Researcher: The target is a bacterial methyltransferase type 12 domain-containing protein.

Target sequence: MVEETYFVKTKVANKYDGYIGENIPFYWPALNFIGKSVSEYFSDKDALDCIEIGSGSANLSITVSQYIRLRSLLLLDHSAPFLEIAKQKLSETPSVQITPILKHASFLSDDWQNDIEPNSKDLILSSLTLDHIADDEEFLSLLKKLQSLLKKGGCFVTAEKCASSSNTTKSWQSFAKMIHIRGENNLKNNFKNASEIEAWKHHNFTEDILRPFSDVWTLVEKAGLTVEYAGGVPLPEPENLNYDTFYELNKIRSFTRQEVFSSEQAFGVAILICKK

Starting minibinder: SKLEKALKQFIFLVFDFSLKNEEELAESINKIIMKYGGKEIGEEALEELEKIMSPILNEEEKEKLKKAIEKVKELL

Co-folded model of the target and the binder:
Amino acid sequence: MVEETYFVKTKVANKYDGYIGENIPFYWPALNFIGKSVSEYFSDKDALDCIEIGSGSANLSITVSQYIRLRSLLLLDHSAPFLEIAKQKLSETPSVQITPILKHASFLSDDWQNDIEPNSKDLILSSLTLDHIADDEEFLSLLKKLQSLLKKGGCFVTAEKCASSSNTTKSWQSFAKMIHIRGENNLKNNFKNASEIEAWKHHNFTEDILRPFSDVWTLVEKAGLTVEYAGGVPLPEPENLNYDTFYELNKIRSFTRQEVFSSEQAFGVAILICKK
Amino acid sequence: SKLEKALKQFIFLVFDFSLKNEEELAESINKIIMKYGGKEIGEEALEELEKIMSPILNEEEKEKLKKAIEKVKELL
Repeated sequence: MVEETYFVKTKVANKYDGYIGENIPFYWPALNFIGKSVSEYFSDKDALDCIEIGSGSANLSITVSQYIRLRSLLLLDHSAPFLEIAKQKLSETPSVQITPILKHASFLSDDWQNDIEPNSKDLILSSLTLDHIADDEEFLSLLKKLQSLLKKGGCFVTAEKCASSSNTTKSWQSFAKMIHIRGENNLKNNFKNASEIEAWKHHNFTEDILRPFSDVWTLVEKAGLTVEYAGGVPLPEPENLNYDTFYELNKIRSFTRQEVFSSEQAFGVAILICKK
Repeated sequence: SKLEKALKQFIFLVFDFSLKNEEELAESINKIIMKYGGKEIGEEALEELEKIMSPILNEEEKEKLKKAIEKVKELL
């Protein structure tokens, strides 16, 4: 409700895309990394049957389409305005030659998948949407549904904000500082008044959780998927965070299971590629 | 706990510092305290507020926070 109201008032996919890139460290590089990785993983295929859950304006699907063809695309989102924006963006995207199926539903509902054949999808995508799932059992239930929809050899690929294994509070401090440093002037430019700021804060921080990357890994495994790749960018403790050098000194890199499970730093973007 | 929920919300006050004066910031702090625990957590929450915000704030913002905390103490 707050998300739909806010984005309807600010209107325009471009404002959302600028906003998200300013708030999530390495957002666009992460999407491109996923697109390249997906194309390499499926190098023996001409085109993929794909779902994006919590699709928003479809930035991840659009990005992936620039690296490998989509034979079919289902966009699942609880926001009708976002689905309309996504439809328009996709119709203007030369690398997308198919008409997406738009499904207006919550991915937490019990029945959104009822008309989808099991074992029918090559690729399931999500970005920056699973942090709305506060309950681990609901998260696991979703992951099991995704696993059942994948073909053997298919992949679930996600990019999320994740906490360290040891300190969720410190992780939140790092994210808040990064957004504050990056967005100080842009927050003033993007919001007309204090009411818009409060709605944005409520949407992005009050209801969301910052799940440890190790917990996401564990739940993916419990759902019957195998982690083929884990990576992203560590987000330094707030005392060590320097905007001027952060992007020069960091890049998306792989993490071993040990690194993820013993991490003391947040993950500015955390990427999993999970195989069925 | 009620205190842990309040502390999480205090972190996000950082986005208010460019838009709110000291009185408005104090009002925001008091709303968070009252939403999550009221007077039961008030003194502890204020003691922890500076600690949890310090790594995020610059020196001007830290001073503004101190002044806002003094205003909130008058309400508790």

Modeller: All structures and changes in binding discussed here are predictions, not measurements.

Researcher: What does K20M+P55F+E61K do to the starting design?

Modeller: Predicted binding is sharply reduced, so the starting design remains the parent. There, binder P55 in helix 3 rests against target P238 and E239, binder E61 in helix 4 hydrogen-bonds to target H180, and binder loop residue K20 has no consistent partner. The variant cannot be placed reliably, and no single substitution can be blamed.

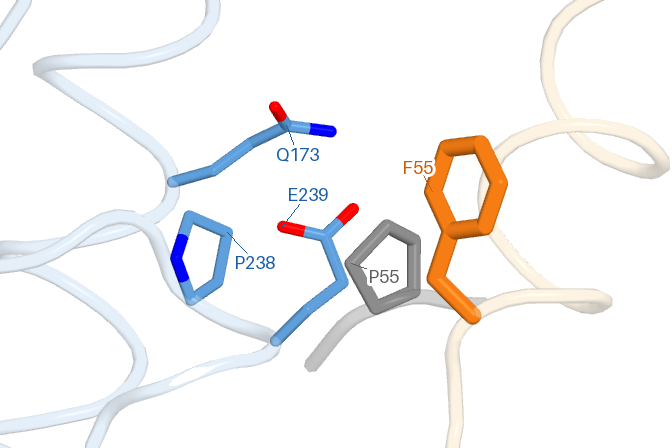
P55F is overlaid on the parent's pose, with the old side chain gray, the new one orange, and target Q173, P238 and E239 blue. Each close-up shows one of several predicted models, with close polar atoms joined by dashes; the description keeps to bonds found in a majority of the models.

Researcher: What about P55D alone?

Modeller: It underperforms badly in silico. Aspartate keeps proline's contacts, including a backbone hydrogen bond to target K177, but brings negative charge close to target E239, which may repel it. Binder I52 also loses contact with target T169.

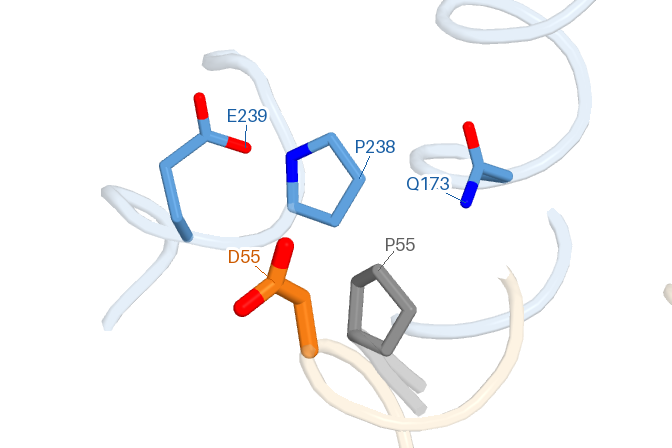
P55D is shown with target Q173, P238 and E239.

Researcher: And P55Y?

Modeller: It is predicted to impair binding severely, leaving no dependable bound arrangement. Since both a small acid and a large aromatic fare poorly, proline's compact ring and constrained backbone may be what suits this spot.

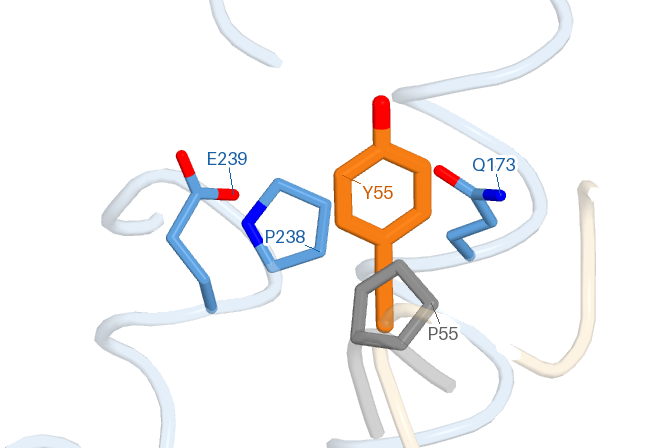
P55Y appears beside target Q173, P238 and E239.

Researcher: How does I52F, also in helix 3, fare?

Modeller: Predicted binding is greatly reduced. Isoleucine touches target T169 and hydrogen-bonds through its backbone to target Q173. Phenylalanine keeps both and adds packing against target W172 and Q173, but binder K8 and F12 lose their contact with W172, and binder I11 with Q173. The larger ring seems to crowd out helix 1.

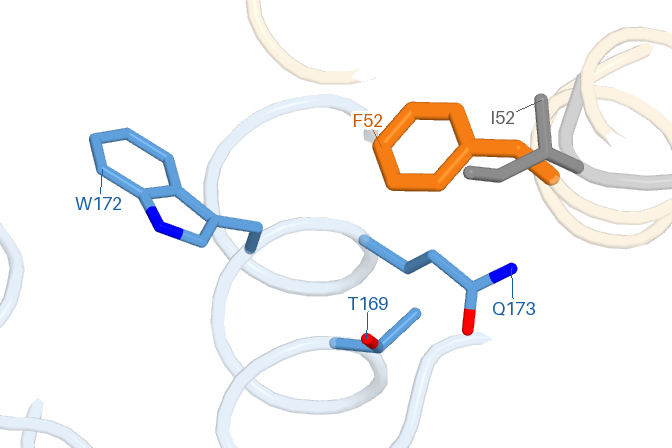
I52F is shown with target T169, W172 and Q173.

Researcher: And I52E at the same position?

Modeller: It strongly underperforms in silico, and its placement is uncertain. A charged group probably substitutes poorly for isoleucine's hydrocarbon against target T169.

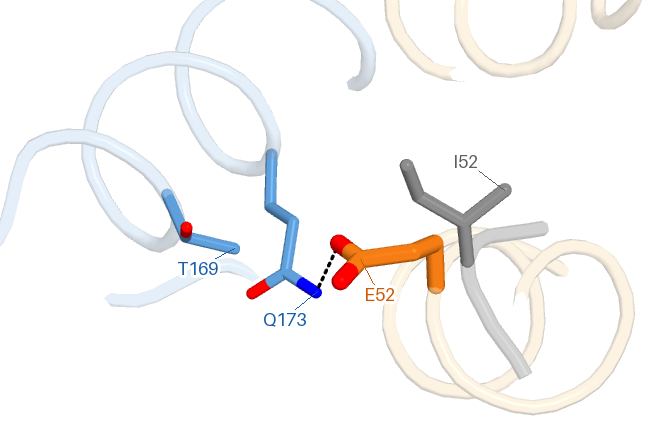
I52E appears beside target T169 and Q173.

Researcher: What comes of F12Q+S18V+I56M?

Modeller: Predicted binding is improved, and this becomes the parent. In helix 1, binder Q12 gives up phenylalanine's contact with target W172, stays against target F205 and adds a hydrogen bond to the backbone of target T206. Binder V18 meets target H180 and E184, whereas serine only grazed target K188. In helix 3, binder M56 lies against target Q173 and K177, as isoleucine did.

The binder also shifts: its V14, F15 and L19 gain target A176, G183 and L187, respectively. Meanwhile F15 leaves target A176 and I179, and binder P55 loses its hydrogen bond to target K177. This round cannot tell us which substitution deserves the credit.

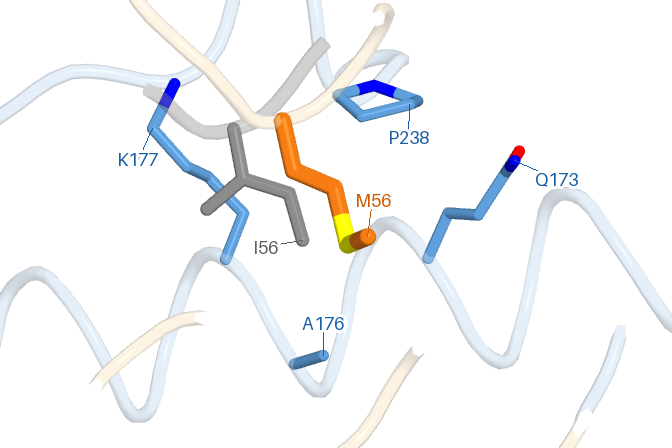
I56M is shown with target Q173, A176, K177 and P238.

Researcher: What does L19E in helix 1 do to that parent?

Modeller: It is predicted to impair binding greatly. Leucine nestles against target L187, I197 and K201, while glutamate finds no lasting partner, even with that lysine nearby. Binder F15 also slips from target G183 and L187 toward A176 and I179. The patch appears to need a hydrophobic side chain.

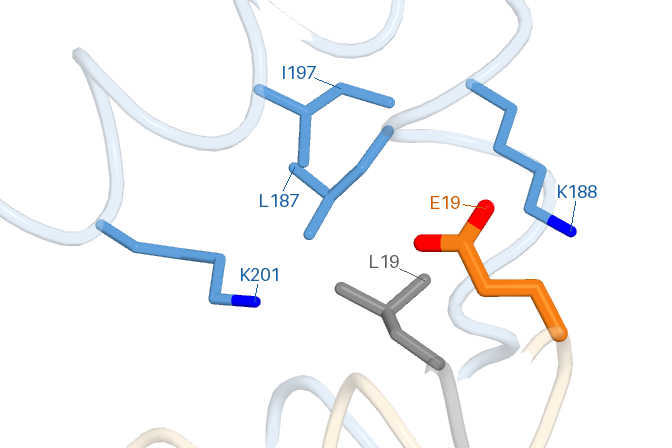
L19E appears with target L187, K188, I197 and K201.

Researcher: And the smaller L19A?

Modeller: It too underperforms heavily in silico. Alanine makes no stable contact, the binder moves, and its F15 loses target G183, L187 and W200, although its Q12 gains a hydrogen bond to target H202. Being nonpolar is apparently insufficient without leucine's reach.

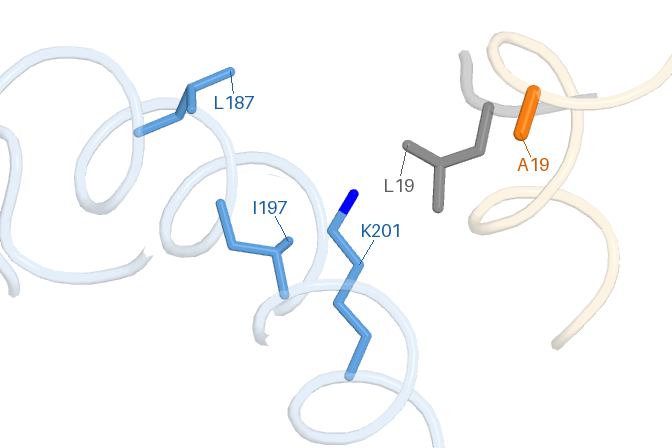
L19A is shown with target L187, I197 and K201.

Researcher: What happens with V18S, which restores the starting residue?

Modeller: It outperforms the parent in silico and is carried forward with F12Q+I56M. Where valine simply leaned on target H180 and E184, serine hydrogen-bonds to both, plausibly a better match for these polar neighbours. Binder P55 gains a backbone-to-backbone hydrogen bond with target E239, and binder M56 a backbone hydrogen bond to target K177. This suggests the earlier gain came from one or both of the other substitutions.

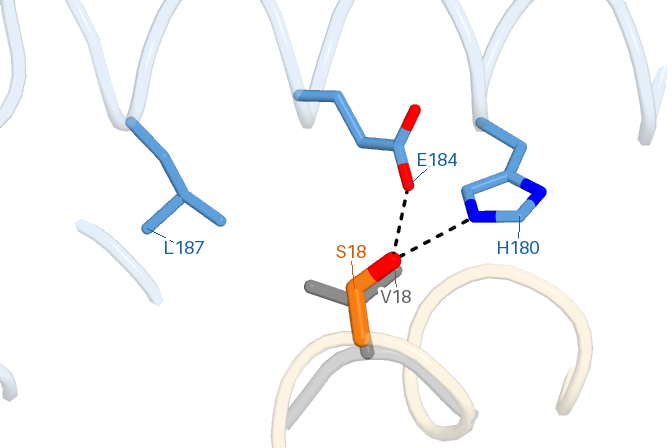
V18S appears beside target H180, E184 and L187.

Researcher: How about Q12R+L19Q+M56W?

Modeller: Predicted binding is far lower, with no trustworthy complex to inspect. The substitutions replace the glutamine bonded to target T206, make the binder's hydrophobic position 19 polar, and add bulk near target Q173 and K177. Losing leucine fits the earlier rounds, but its share is not isolated.

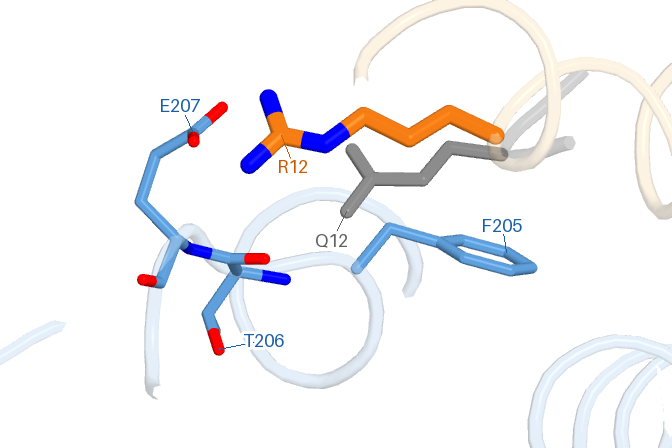
Q12R is overlaid on the parent's pose with target F205, T206 and E207.

Researcher: What does the charge reversal E61R in helix 4 do?

Modeller: It substantially underperforms in silico. Locally it looks attractive: glutamate sits near the like charge of target E184, whereas arginine forms a salt bridge with it and a hydrogen bond to target H180. However, binder Q9 and Q12 lose their hydrogen bonds to target E207 and T206, and binder V14 loses target F205. Those losses along helix 1 may outweigh the new pairing.

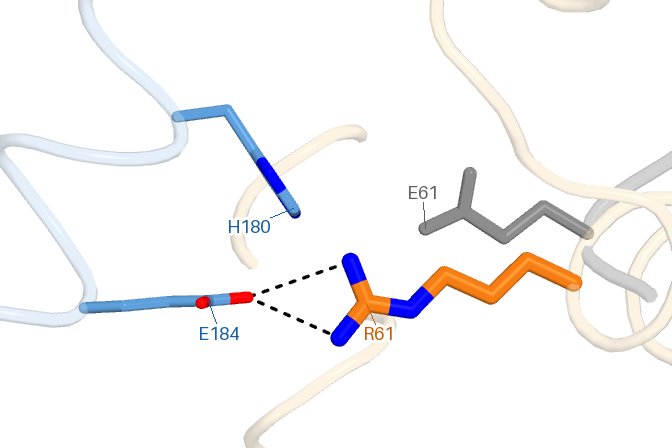
E61R is shown with target H180 and E184.

Researcher: And I11F+V14G+D16Q, all in helix 1?

Modeller: The combination is predicted to impair binding severely, and no reliable arrangement emerges. In the parent, binder I11 touches target W172 and Q173, binder V14 touches target A176, H180 and F205, and binder D16 forms a salt bridge with target K201. Extra bulk, a helix-loosening glycine or the lost charge could each contribute.

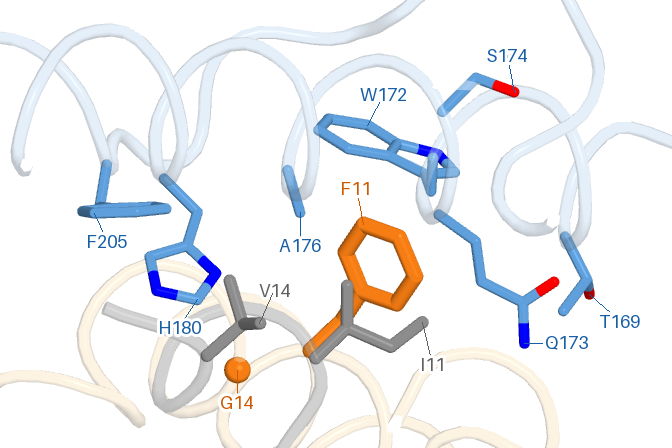
I11F and V14G are overlaid on the parent's pose near target W172, Q173, A176, H180 and F205.

Researcher: What is the effect of F15M in that helix?

Modeller: Predicted binding is much reduced. Phenylalanine sits among target H180, G183, E184, L187, F191, W200, K201 and F205. Methionine retains only G183, W200 and K201 of these, and binder Q9, V14 and L19 also lose contacts. A slender, flexible chain probably cannot fill the space as the ring does.

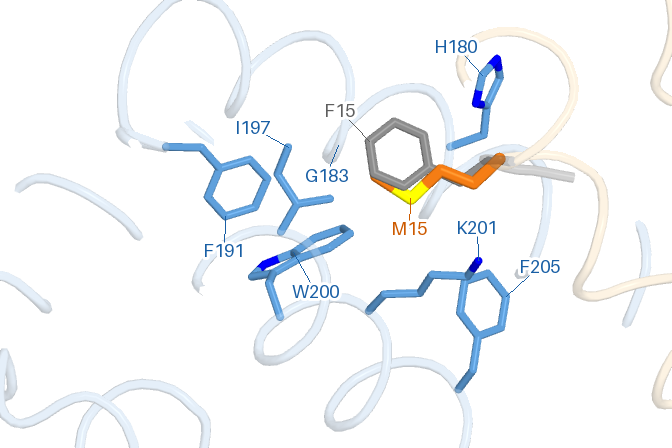
F15M appears among target H180, G183, F191, W200, K201 and F205.

Researcher: And the branched F15V?

Modeller: It underperforms by a wide margin in silico. Valine touches target I179, H180, K201 and F205 but misses target L187, F191 and W200, and binder Q12 loses its hydrogen bond to target T206. Size and shape seem to matter beyond hydrophobicity.

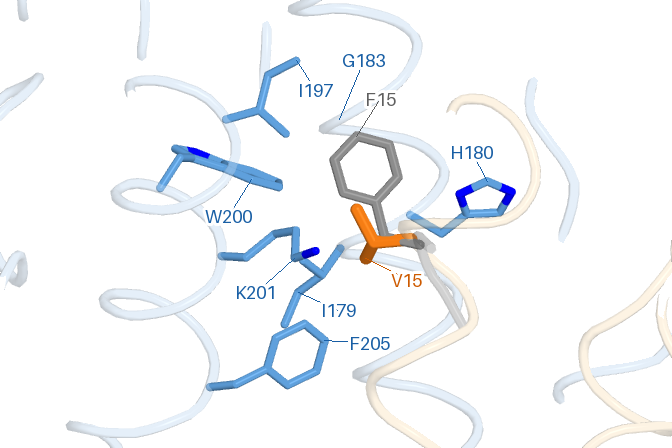
F15V is shown with target I179, H180, W200, K201 and F205.

Researcher: What about F15D?

Modeller: Predicted binding is again drastically reduced. The binder's position is too uncertain for contacts to explain it, but burying a short, charged side chain in that largely hydrophobic pocket would likely be costly.

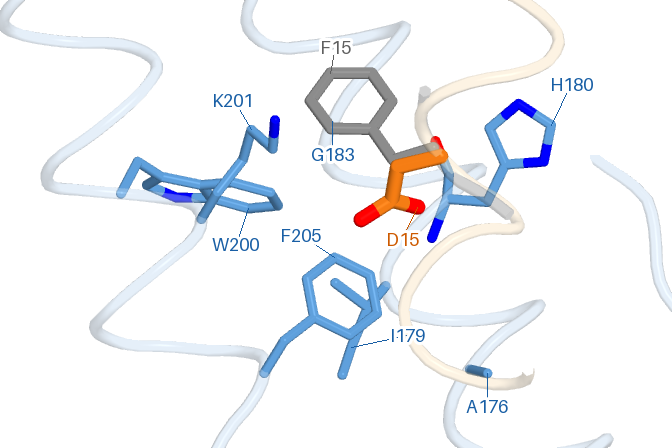
F15D is overlaid on the parent's pose near target I179, H180, W200, K201 and F205.

Researcher: How does V14Y+K51R+M56R fare?

Modeller: It is predicted to impair binding strongly and yields no credible placement. Tyrosine may be too large for valine's space by target A176, and arginine at binder position 56 may repel target K177. Binder K51 in helix 3 has no persistent contact in the parent. The individual effects cannot be separated.

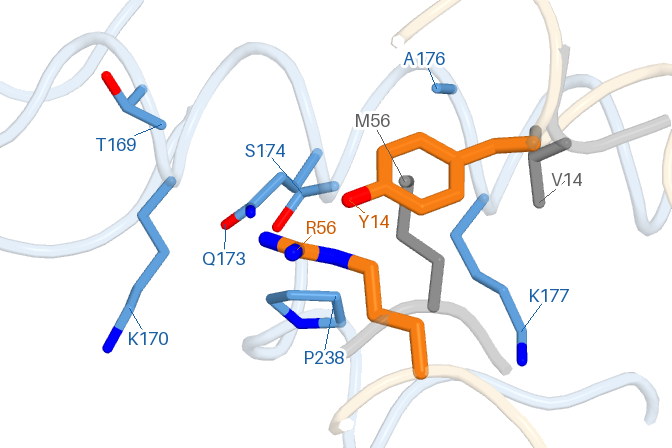
M56R and V14Y are overlaid on the parent's pose near target Q173, A176, K177 and P238.

Researcher: Which design is best overall?

Modeller: The one carrying F12Q+I56M, with serine restored at position 18. It far outperforms the starting design in silico, and its interface is predicted with confidence.

Final sequence: SKLEKALKQFIQLVFDFSLKNEEELAESINKIIMKYGGKEIGEEALEELEKIMSPMLNEEEKEKLKKAIEKVKELL

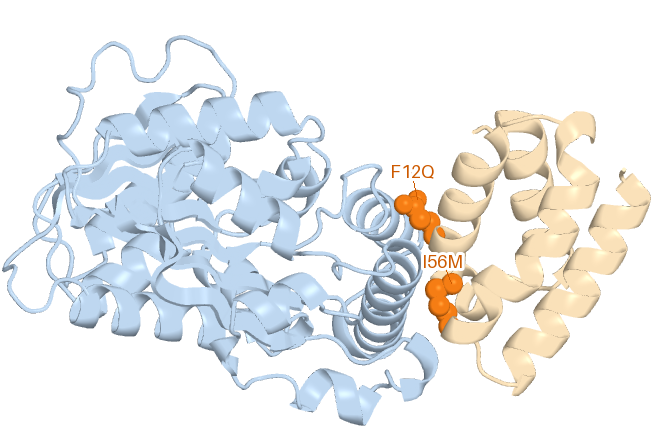
The final complex shows the target in pale blue and the binder in pale orange, with the F12Q and I56M side chains as orange spheres.

Researcher: What does this target want from a binder?

Modeller: The predictions favor a hydrophobic core on helix 1: aromatic F15 in the pocket lined by target F191, W200 and F205, and L19 reaching target L187 and I197. Beside it they favor a small hydrogen-bonding residue, binder S18, at target H180 and E184. On helix 3, they favor aliphatic I52 against target T169 and compact P55 against target P238 and E239. Binder Q12 and M56 are favored as a pair, while the packing of binder I11 and V14 and the salt bridge of binder D16 look useful but are never tested singly.

They disfavor shrinking or charging binder positions 15 and 19, and placing aromatics or acids at 52 and 55. They also caution against gaining a local contact, even a salt bridge, at the expense of those along helix 1.